The surface covered by the starting antibody Fv was largely hydrophobic, made up of a phenylalanine-rich helical stretch and neighboring loops on a MoaD/ThiS family protein from Bacillota. Changes in binding were judged by the interface score of a structure prediction model, so all structures and outcomes were computed rather than measured.

Target sequence: MQVKIKVYPPPFIKADALDQDNFIEIDEGGTLRQIYQKLKIPLFLSPFIYSTVNYKKTNLDTSLKKGDIVSFISFMSGG

Starting Fv: VH: QVQLVQSGAELKKPGSSVKVSCKASGYTSTPYIDNWVKQAPGQGLEWIGRISSVSGSTHYNQDFKDKATLTVDKSTNTAYMELSSLRSEDTAVYYCARLTPNLLFDWGQGTLVTVSS VL: DIQMTQSPSTLSASVGDRVTITCKASENIGSWLSWYQQKPGKAPKLLIYGASSLRTGVPSRFSGSGSGTDFTLTISSLQPDDFATYYCGQIFSDNLTFGQGTKVEVK

Predicted complex (target, then binder):
């Protein structure tokens, strides 16, 4: 089963994986790590990226549920 | 730019170990990821592993997980790589390479480790 | 692991030539590819990051293009200082990998 997650992507990412309302679908029981993967954000670079679930800082293994909001704050330059 | 200065060349016997240092110049309060790369004589580049300045967590190329141990000392801004159970195949130049949030890699000058009987 | 395949392995060229080196990733890496130059006895030097972003101080005759799996490094007019070995490397996956290198040598 797929669940919809609202995502505010980092500015350096082309958000092709997000729909027009900034939603992305992941498998039920999916984690923040899967959001990184779908947005093509290298997991290797996660130390450079501040990410939150429902406005609380968390780690890549945090489980996501329908209606969760994922936000990214990054101090990386986009290139 | 950050300058990375590595420890000097090492001549080692099989079965011994070596610890290579990589000291960064200047102040660093930003996160960084130190990578280590092997280049055997006449060969290309082979990634050994990385260590995060934020958590100290490591990730190794599986080929090196029983060979290399990476550490950092943030107080001296120095990264270390220890190679154990040295064999002739470990003869190579070893580089540290620091990735910063600007997506730039700065490389150390390299450390030649020669393993001979 | 993502395999990076460079072509050609060796390239003979003259000063003034346009040089093109390709790098193919075994999977989609977005634009997370870097190009490095290495001269004998020296450390690699970053030329291009993010597939196409030129590092400050690198001459404008160097350019990079591509995304996904197919990437190109171009030297528009080869200079004597450009005879070297070039590597691509990806920083997308947890296991960083490099191409095998392309040696650009005097024709």
């Amino acid at each position: 089963m797929q669940v919809k997650i609202k995502v505010y992507p980092p500015p350096f990412i082309k958000a092709d994986a997000l729909d027009q309302d900034n939603f992305i679908e992941i498998d039920e029981g999916g984690t923040l790590r899967q959001i990184y993967q779908k947005l093509k954000i290298p997991l290797f670079l996660s130390p450079f990226i501040y990410s939150t679930v429902n406005y609380k800082k968390t780690n890549l293994d945090t489980s996501l549920k329908k209606g969760d909001i994922v936000s990214f704050i990054s101090f990386m330059s986009g290139g | 730019q950050v300058q990375l200065v590595q420890s000097g060349a090492e001549l080692k016997k099989p079965g011994s170990s070596v610890k290579v240092s990589c000291k960064a110049s200047g102040y660093t309060s930003t996160p960084y990821i130190d990578n280590w790369v092997k280049q055997a004589p006449g060969q290309g580049l082979e990634w050994i592993g990385r260590i995060s300045s934020v958590s100290g967590s490591t990730h190794y190329n599986q080929d090196f997980k029983d060979k290399a141990t990476l550490t950092v000392d943030k107080s001296t801004n120095t990264a270390y790589m220890e190679l154990s159970s040295l064999r002739s195949e470990d003869t190579a130049v070893y580089y540290c390479a620091r990735l910063t949030p600007n997506l730039l890699f700065d490389w150390g000058q390299g450390t030649l480790v020669t393993v001979s009987s | 692991d993502i395999q990076m395949t460079q072509s050609p392995s060796t390239l003979s060229a003259s000063v003034g030539d346009r040089v093109t080196i390709t790098c193919k990733a075994s999977e989609n890496i977005g634009s997370w590819l870097s190009w490095y130059q290495q001269k004998p006895g020296k450390a690699p030097k970053l030329l291009i990051y993010g597939a196409s972003s030129l590092r400050t101080g690198v001459p404008s005759r160097f350019s990079g293009s591509g995304s996904g799996t197919d990437f190109t490094l171009t030297i528009s007019s080869l200079q004597p200082d450009d005879f070297a070995t070039y590597y691509c490397g990806q920083i997308f996956s947890d296991n960083l990998t490099f191409g095998q290198g392309t040696k650009v040598e005097v024709k």

Residues are numbered sequentially along each chain; H: and L: mark the heavy and light chains, and unprefixed residues belong to the target. Initially, the heavy-chain loops gathered around Phe44, Pro47 and Phe48, while L:Trp32 lay against Phe12, Pro42, Leu45 and Met76 and hydrogen-bonded to the Lys40 backbone. Each candidate was compared with the parent, the best design so far, and only improvements were carried forward.

The replacement L:D94E in CDR-L3 left the score essentially unchanged. Aspartate had grazed Leu43 and Phe44, and glutamate grazed only Phe44. Neither acid offered much to these hydrophobic side chains.

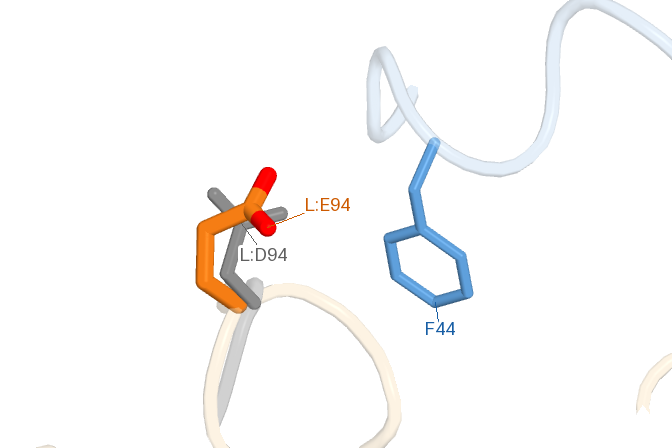
L:D94E near Phe44, with the old binder laid onto the new pose, the old side chain in gray, the new one in orange and target residues in blue. Only one of the repeated predictions is pictured each time, with dashes for its possible hydrogen bonds; the text goes by what most predictions agree on, which may be fewer bonds.

H:I33R in CDR-H1 was computed to be highly unfavorable. Isoleucine had rested against Phe44, Pro47 and Phe48, whereas the arginine candidate could not be placed reliably on the target. A long, charged side chain was probably hard to bury in this nonpolar patch.

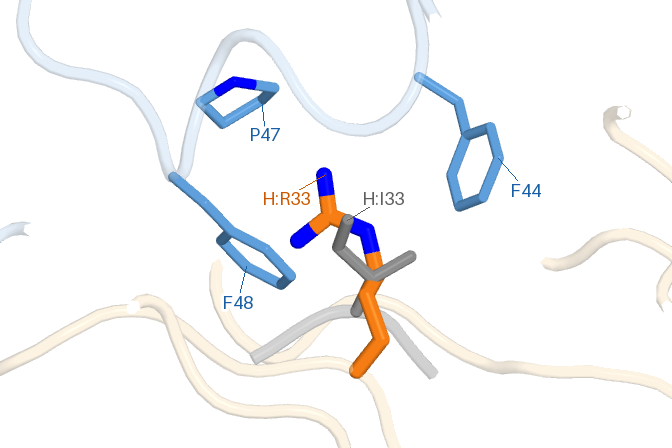
H:I33R with Phe44, Pro47 and Phe48.

The CDR-H3 replacement H:T100D was neutral by the score. Threonine and aspartate each only brushed Phe48, which probably allowed the charge to remain exposed. A new contact between H:Leu103 and Leu45 brought no evident benefit.

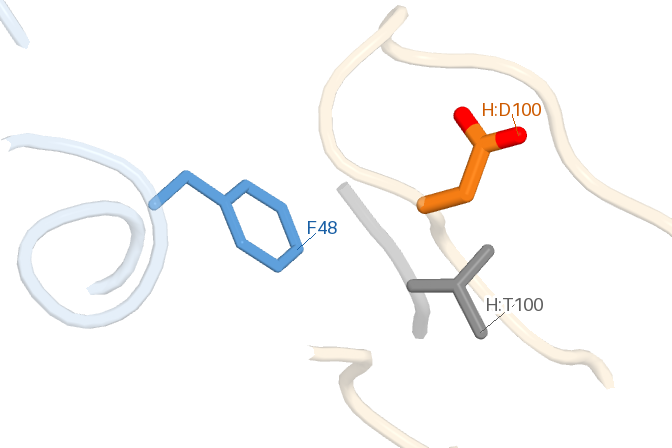
H:T100D beside Phe48.

With H:L99N, also in CDR-H3, the modelled interaction held steady. Leucine had contacted Phe44 and Phe48; asparagine kept only Phe48, and H:Ile33 also lost Phe44. New contacts may have compensated: H:Trp47 with Phe44, H:Ser52 with Pro47, and L:Ile91 with Leu45.

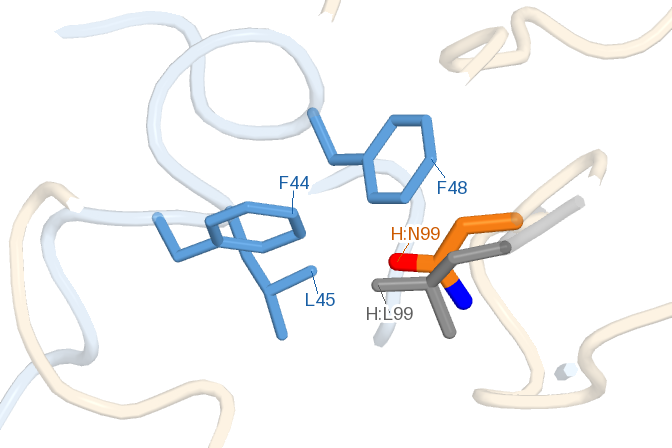
H:L99N with Phe44, Leu45 and Phe48.

L:L96S in CDR-L3 made little computed difference. Leucine had leaned on Phe44, while the small, polar serine had no persistent target contact. This contact appeared dispensable, perhaps because several other binder residues surrounded the same ring.

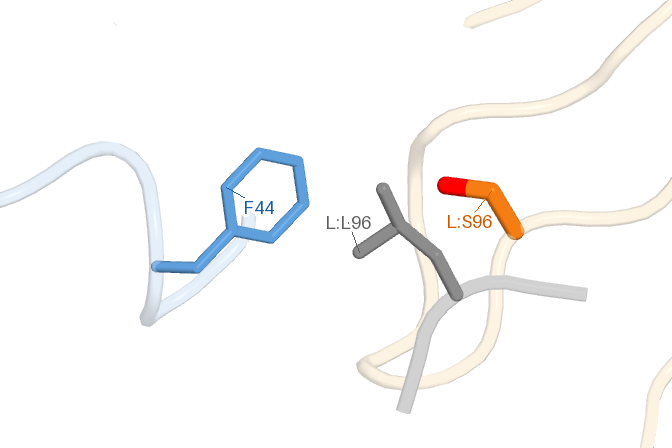
L:L96S near Phe44.

The candidate carrying L:G50I in CDR-L2 was superior by the score and became the parent. Glycine had made no stable contact, and isoleucine just reached Phe12. A nonpolar side chain beside this aromatic ring may have extended the hydrophobic interface, although so light a touch explained the gain only in part.

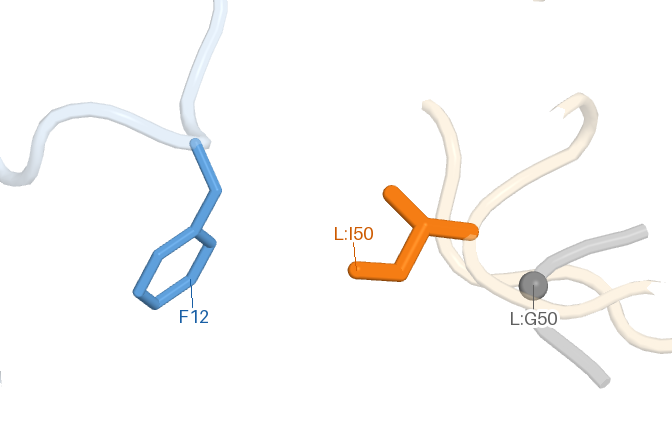
L:G50I beside Phe12.

The modelled interaction got weaker with L:F92T in CDR-L3. Phenylalanine had lain against Lys40 and Pro42, both of which threonine only skimmed. The broad ring presumably covered the proline and the aliphatic part of the lysine in a way the shorter side chain could not.

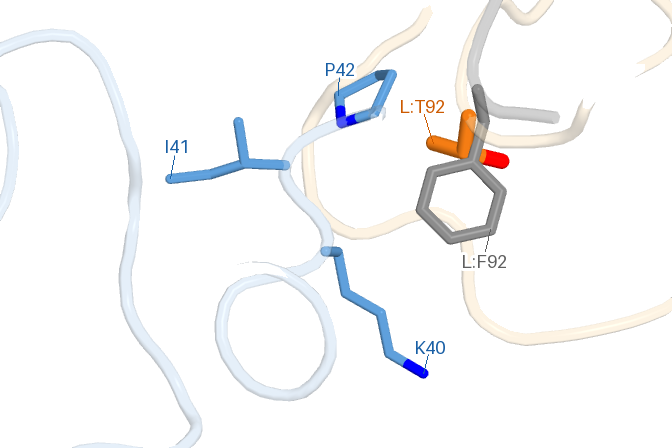
L:F92T with Lys40, Ile41 and Pro42.

L:L54V in CDR-L2 scored on a par with the parent. Neither leucine nor valine engaged the target consistently, as suited a conservative change outside the interface.

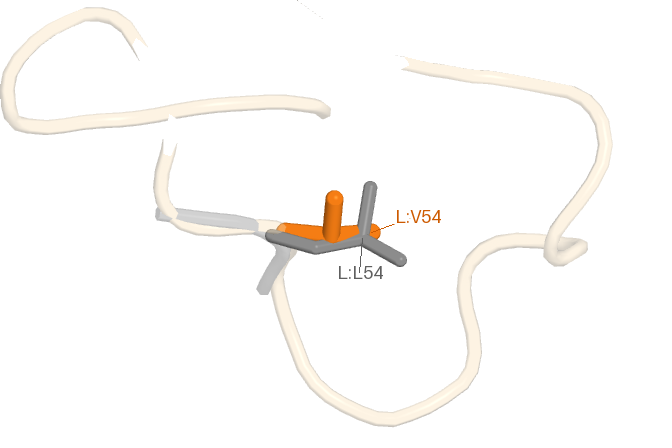
L:L54V, with no target residue close enough to be drawn.

In CDR-H3, H:N102S had no appreciable computed effect. Asparagine had made glancing contact with Met76 and Ser77, and the shorter serine lost it, suggesting that this contact had contributed little.

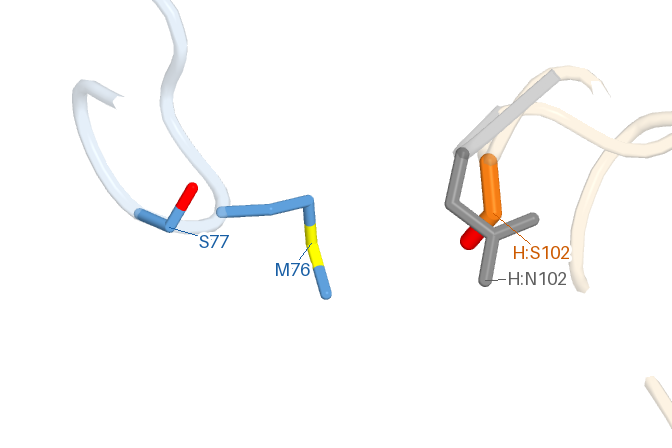
H:N102S near Met76 and Ser77.

H:L99I left the modelled interaction about as strong as before. Like asparagine at this CDR-H3 position, isoleucine retained Phe48 and gave up Phe44. Side chains close to leucine in size thus appeared acceptable whether polar or nonpolar.

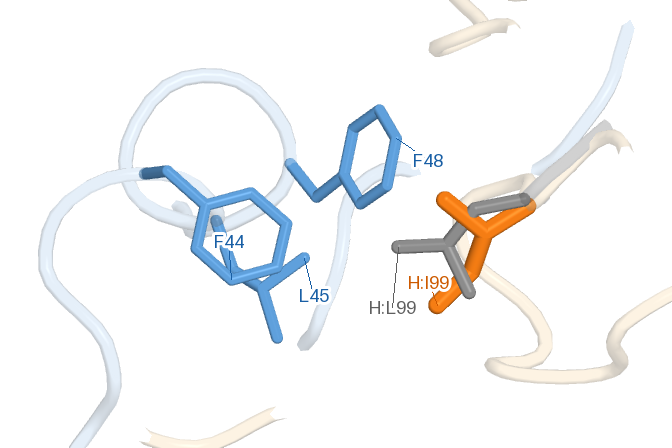
H:L99I with Phe44, Leu45 and Phe48.

Shortening the new CDR-L2 side chain through L:I50V was computed to be neutral, so isoleucine stayed. Valine lost the faint contact with Phe12. The advantage over glycine therefore may have come less from that contact than from a branched side chain filling space or steadying the loop.

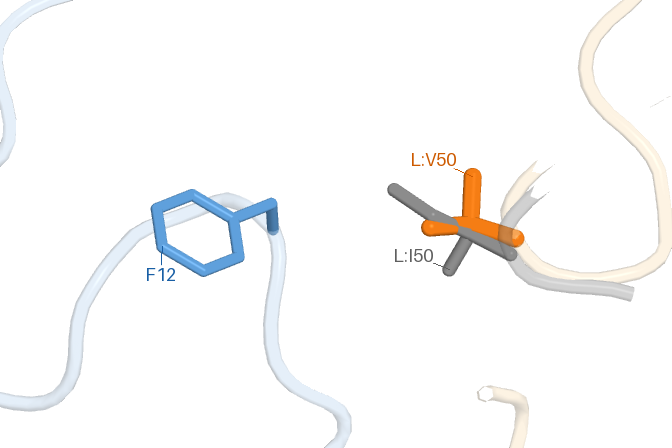
L:I50V near Phe12.

The CDR-L3 candidate L:L96Y was inferior by the score. Tyrosine contacted Phe44 just as leucine had, so the contacts alone did not account for the decline. Since serine had been tolerated here, the likelier problem was too little room for a large ring and its hydroxyl.

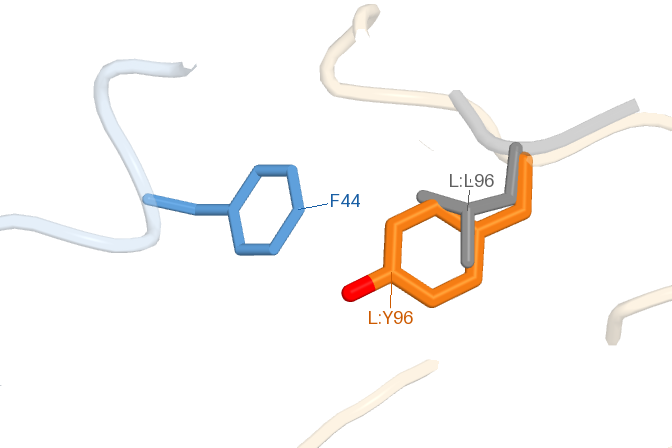
L:L96Y against Phe44.

H:L99Y in CDR-H3 made the modelled interaction much weaker. Tyrosine kept leucine's contacts with Phe44 and Phe48 and added Leu45. Elsewhere, contacts formed between H:Ile33 and Pro47, L:Ile91 and Phe44, and L:Asp94 and Leu43, while L:Trp32 lost a contact with Ile13. The bulky ring may have forced a poorer overall fit, for which additional contacts were no remedy.

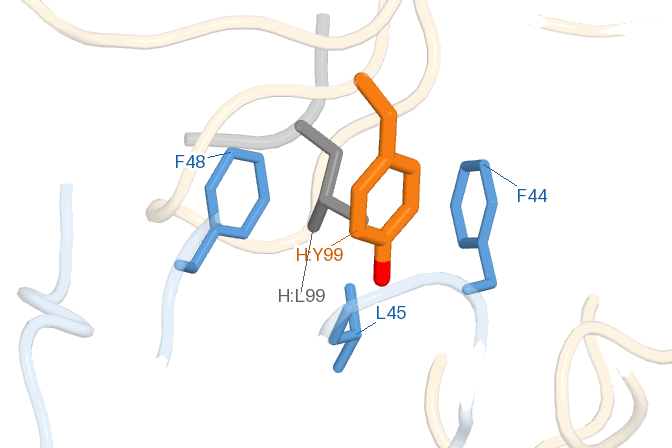
H:L99Y with Phe44, Leu45 and Phe48.

At the same position, H:L99P was far inferior by the score. In place of leucine's contacts with Phe44 and Phe48, the model gave no dependable binding arrangement. Proline restricts the backbone and lacks an amide hydrogen, so it may have distorted the base of CDR-H3.

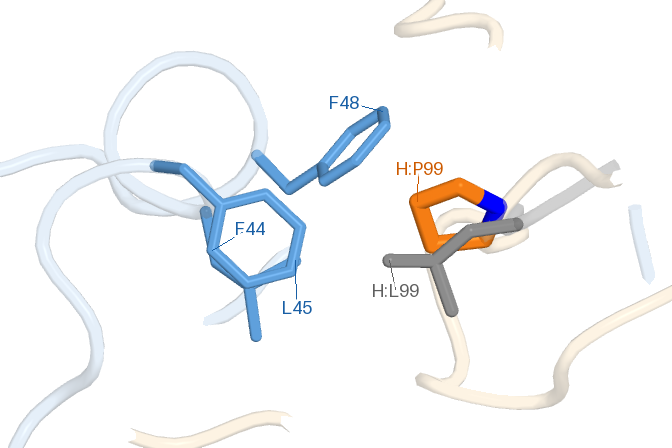
H:L99P with Phe44, Leu45 and Phe48.

The framework replacement L:Y49K neither raised nor lowered the score appreciably. Tyrosine had hydrogen-bonded to the backbone of Gly79, whereas lysine found no regular partner. A bond to the presumably mobile C-terminus seemed to be worth little.

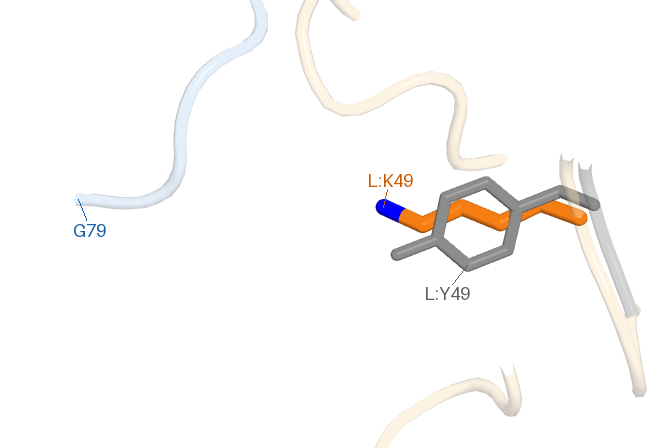
L:Y49K near Gly79.

L:G30N in CDR-L1 was computed to be favorable and was carried forward. Glycine had had no lasting contact, but asparagine settled against Ile13 and Lys14 and hydrogen-bonded to the Lys14 backbone. Its short amide side chain was well suited to exposed peptide groups and probably helped anchor this target loop.

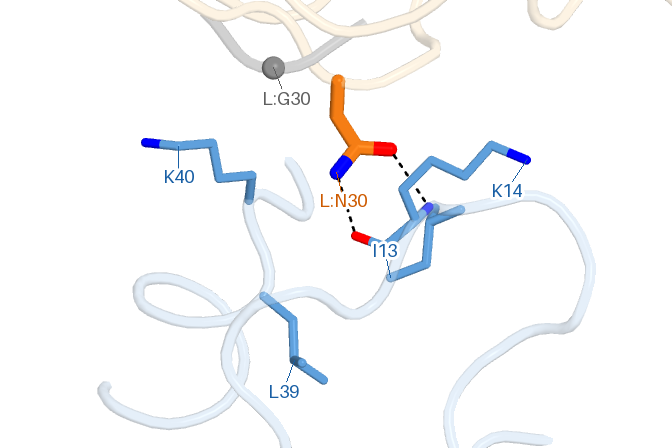
L:G30N with Ile13, Lys14, Leu39 and Lys40.

With the adjacent CDR-L1 replacement L:S31T, the modelled interaction got stronger, and this candidate became the parent. Serine had only grazed Phe12, whereas threonine formed a hydrogen bond to its backbone. Both carry a hydroxyl, but threonine's extra methyl group may have held it in a better orientation.

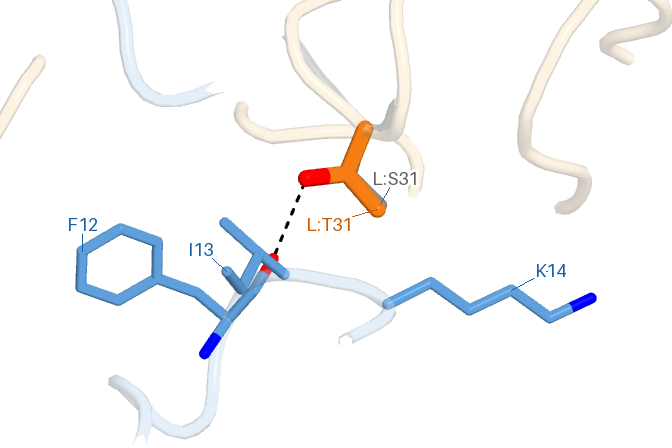
L:S31T with Phe12, Ile13 and Lys14.

H:Y32F in CDR-H1 was level with the parent by the score and was not retained. Both rings made only marginal contact with Phe48, and the tyrosine hydroxyl had no apparent role at the interface.

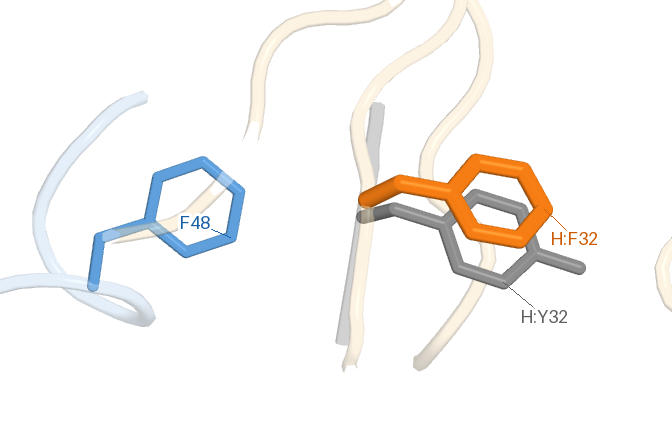
H:Y32F beside Phe48.

The best design overall carried L:G30N/S31T/G50I with an unchanged heavy chain. It was far superior to the starting Fv by the score, and its interface was predicted with confidence.

Final Fv: VH: QVQLVQSGAELKKPGSSVKVSCKASGYTSTPYIDNWVKQAPGQGLEWIGRISSVSGSTHYNQDFKDKATLTVDKSTNTAYMELSSLRSEDTAVYYCARLTPNLLFDWGQGTLVTVSS VL: DIQMTQSPSTLSASVGDRVTITCKASENINTWLSWYQQKPGKAPKLLIYIASSLRTGVPSRFSGSGSGTDFTLTISSLQPDDFATYYCGQIFSDNLTFGQGTKVEVK

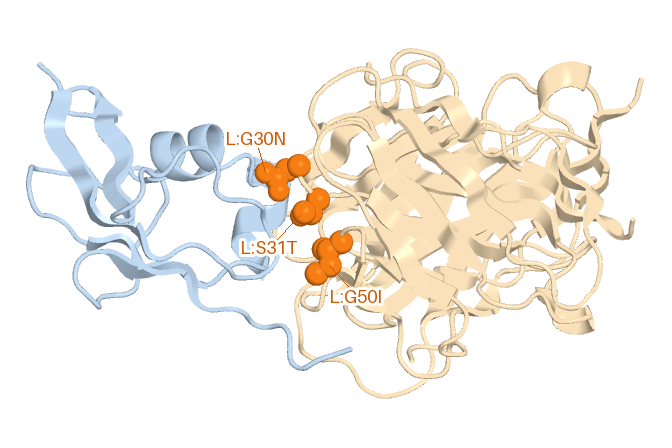
The final complex, with the target in pale blue, the binder in pale orange and the side chains that differ from the start as orange spheres.

Taken together, the predictions favored a binder that covered the hydrophobic helical patch and also held the backbone of the Phe12 to Lys14 loop. In the final model, Phe44 was met by H:Ile33, H:Arg50 and L:Leu96, and Phe48 by H:Pro31, H:Ile33, H:Leu99 and H:Pro101. L:Trp32 spanned the loop and the patch and kept its bond to the Lys40 backbone, although it was never varied. The preferred side chains were a branched hydrophobe at H:33, a medium-sized residue at H:99, leucine or something smaller at L:96, and an aromatic ring at L:92 over Lys40 and Pro42. Along the loop, where all the computed gains arose, the model favored asparagine at L:30 and threonine at L:31 for backbone hydrogen bonds, with isoleucine or valine at L:50 near Phe12. Peripheral replacements, including those that removed contacts with the target's C-terminal tail, mattered little. The predictions argued against arginine at H:33, proline at H:99, shrinking L:92 to threonine, and crowding the Phe44 region with tyrosine at H:99 or L:96.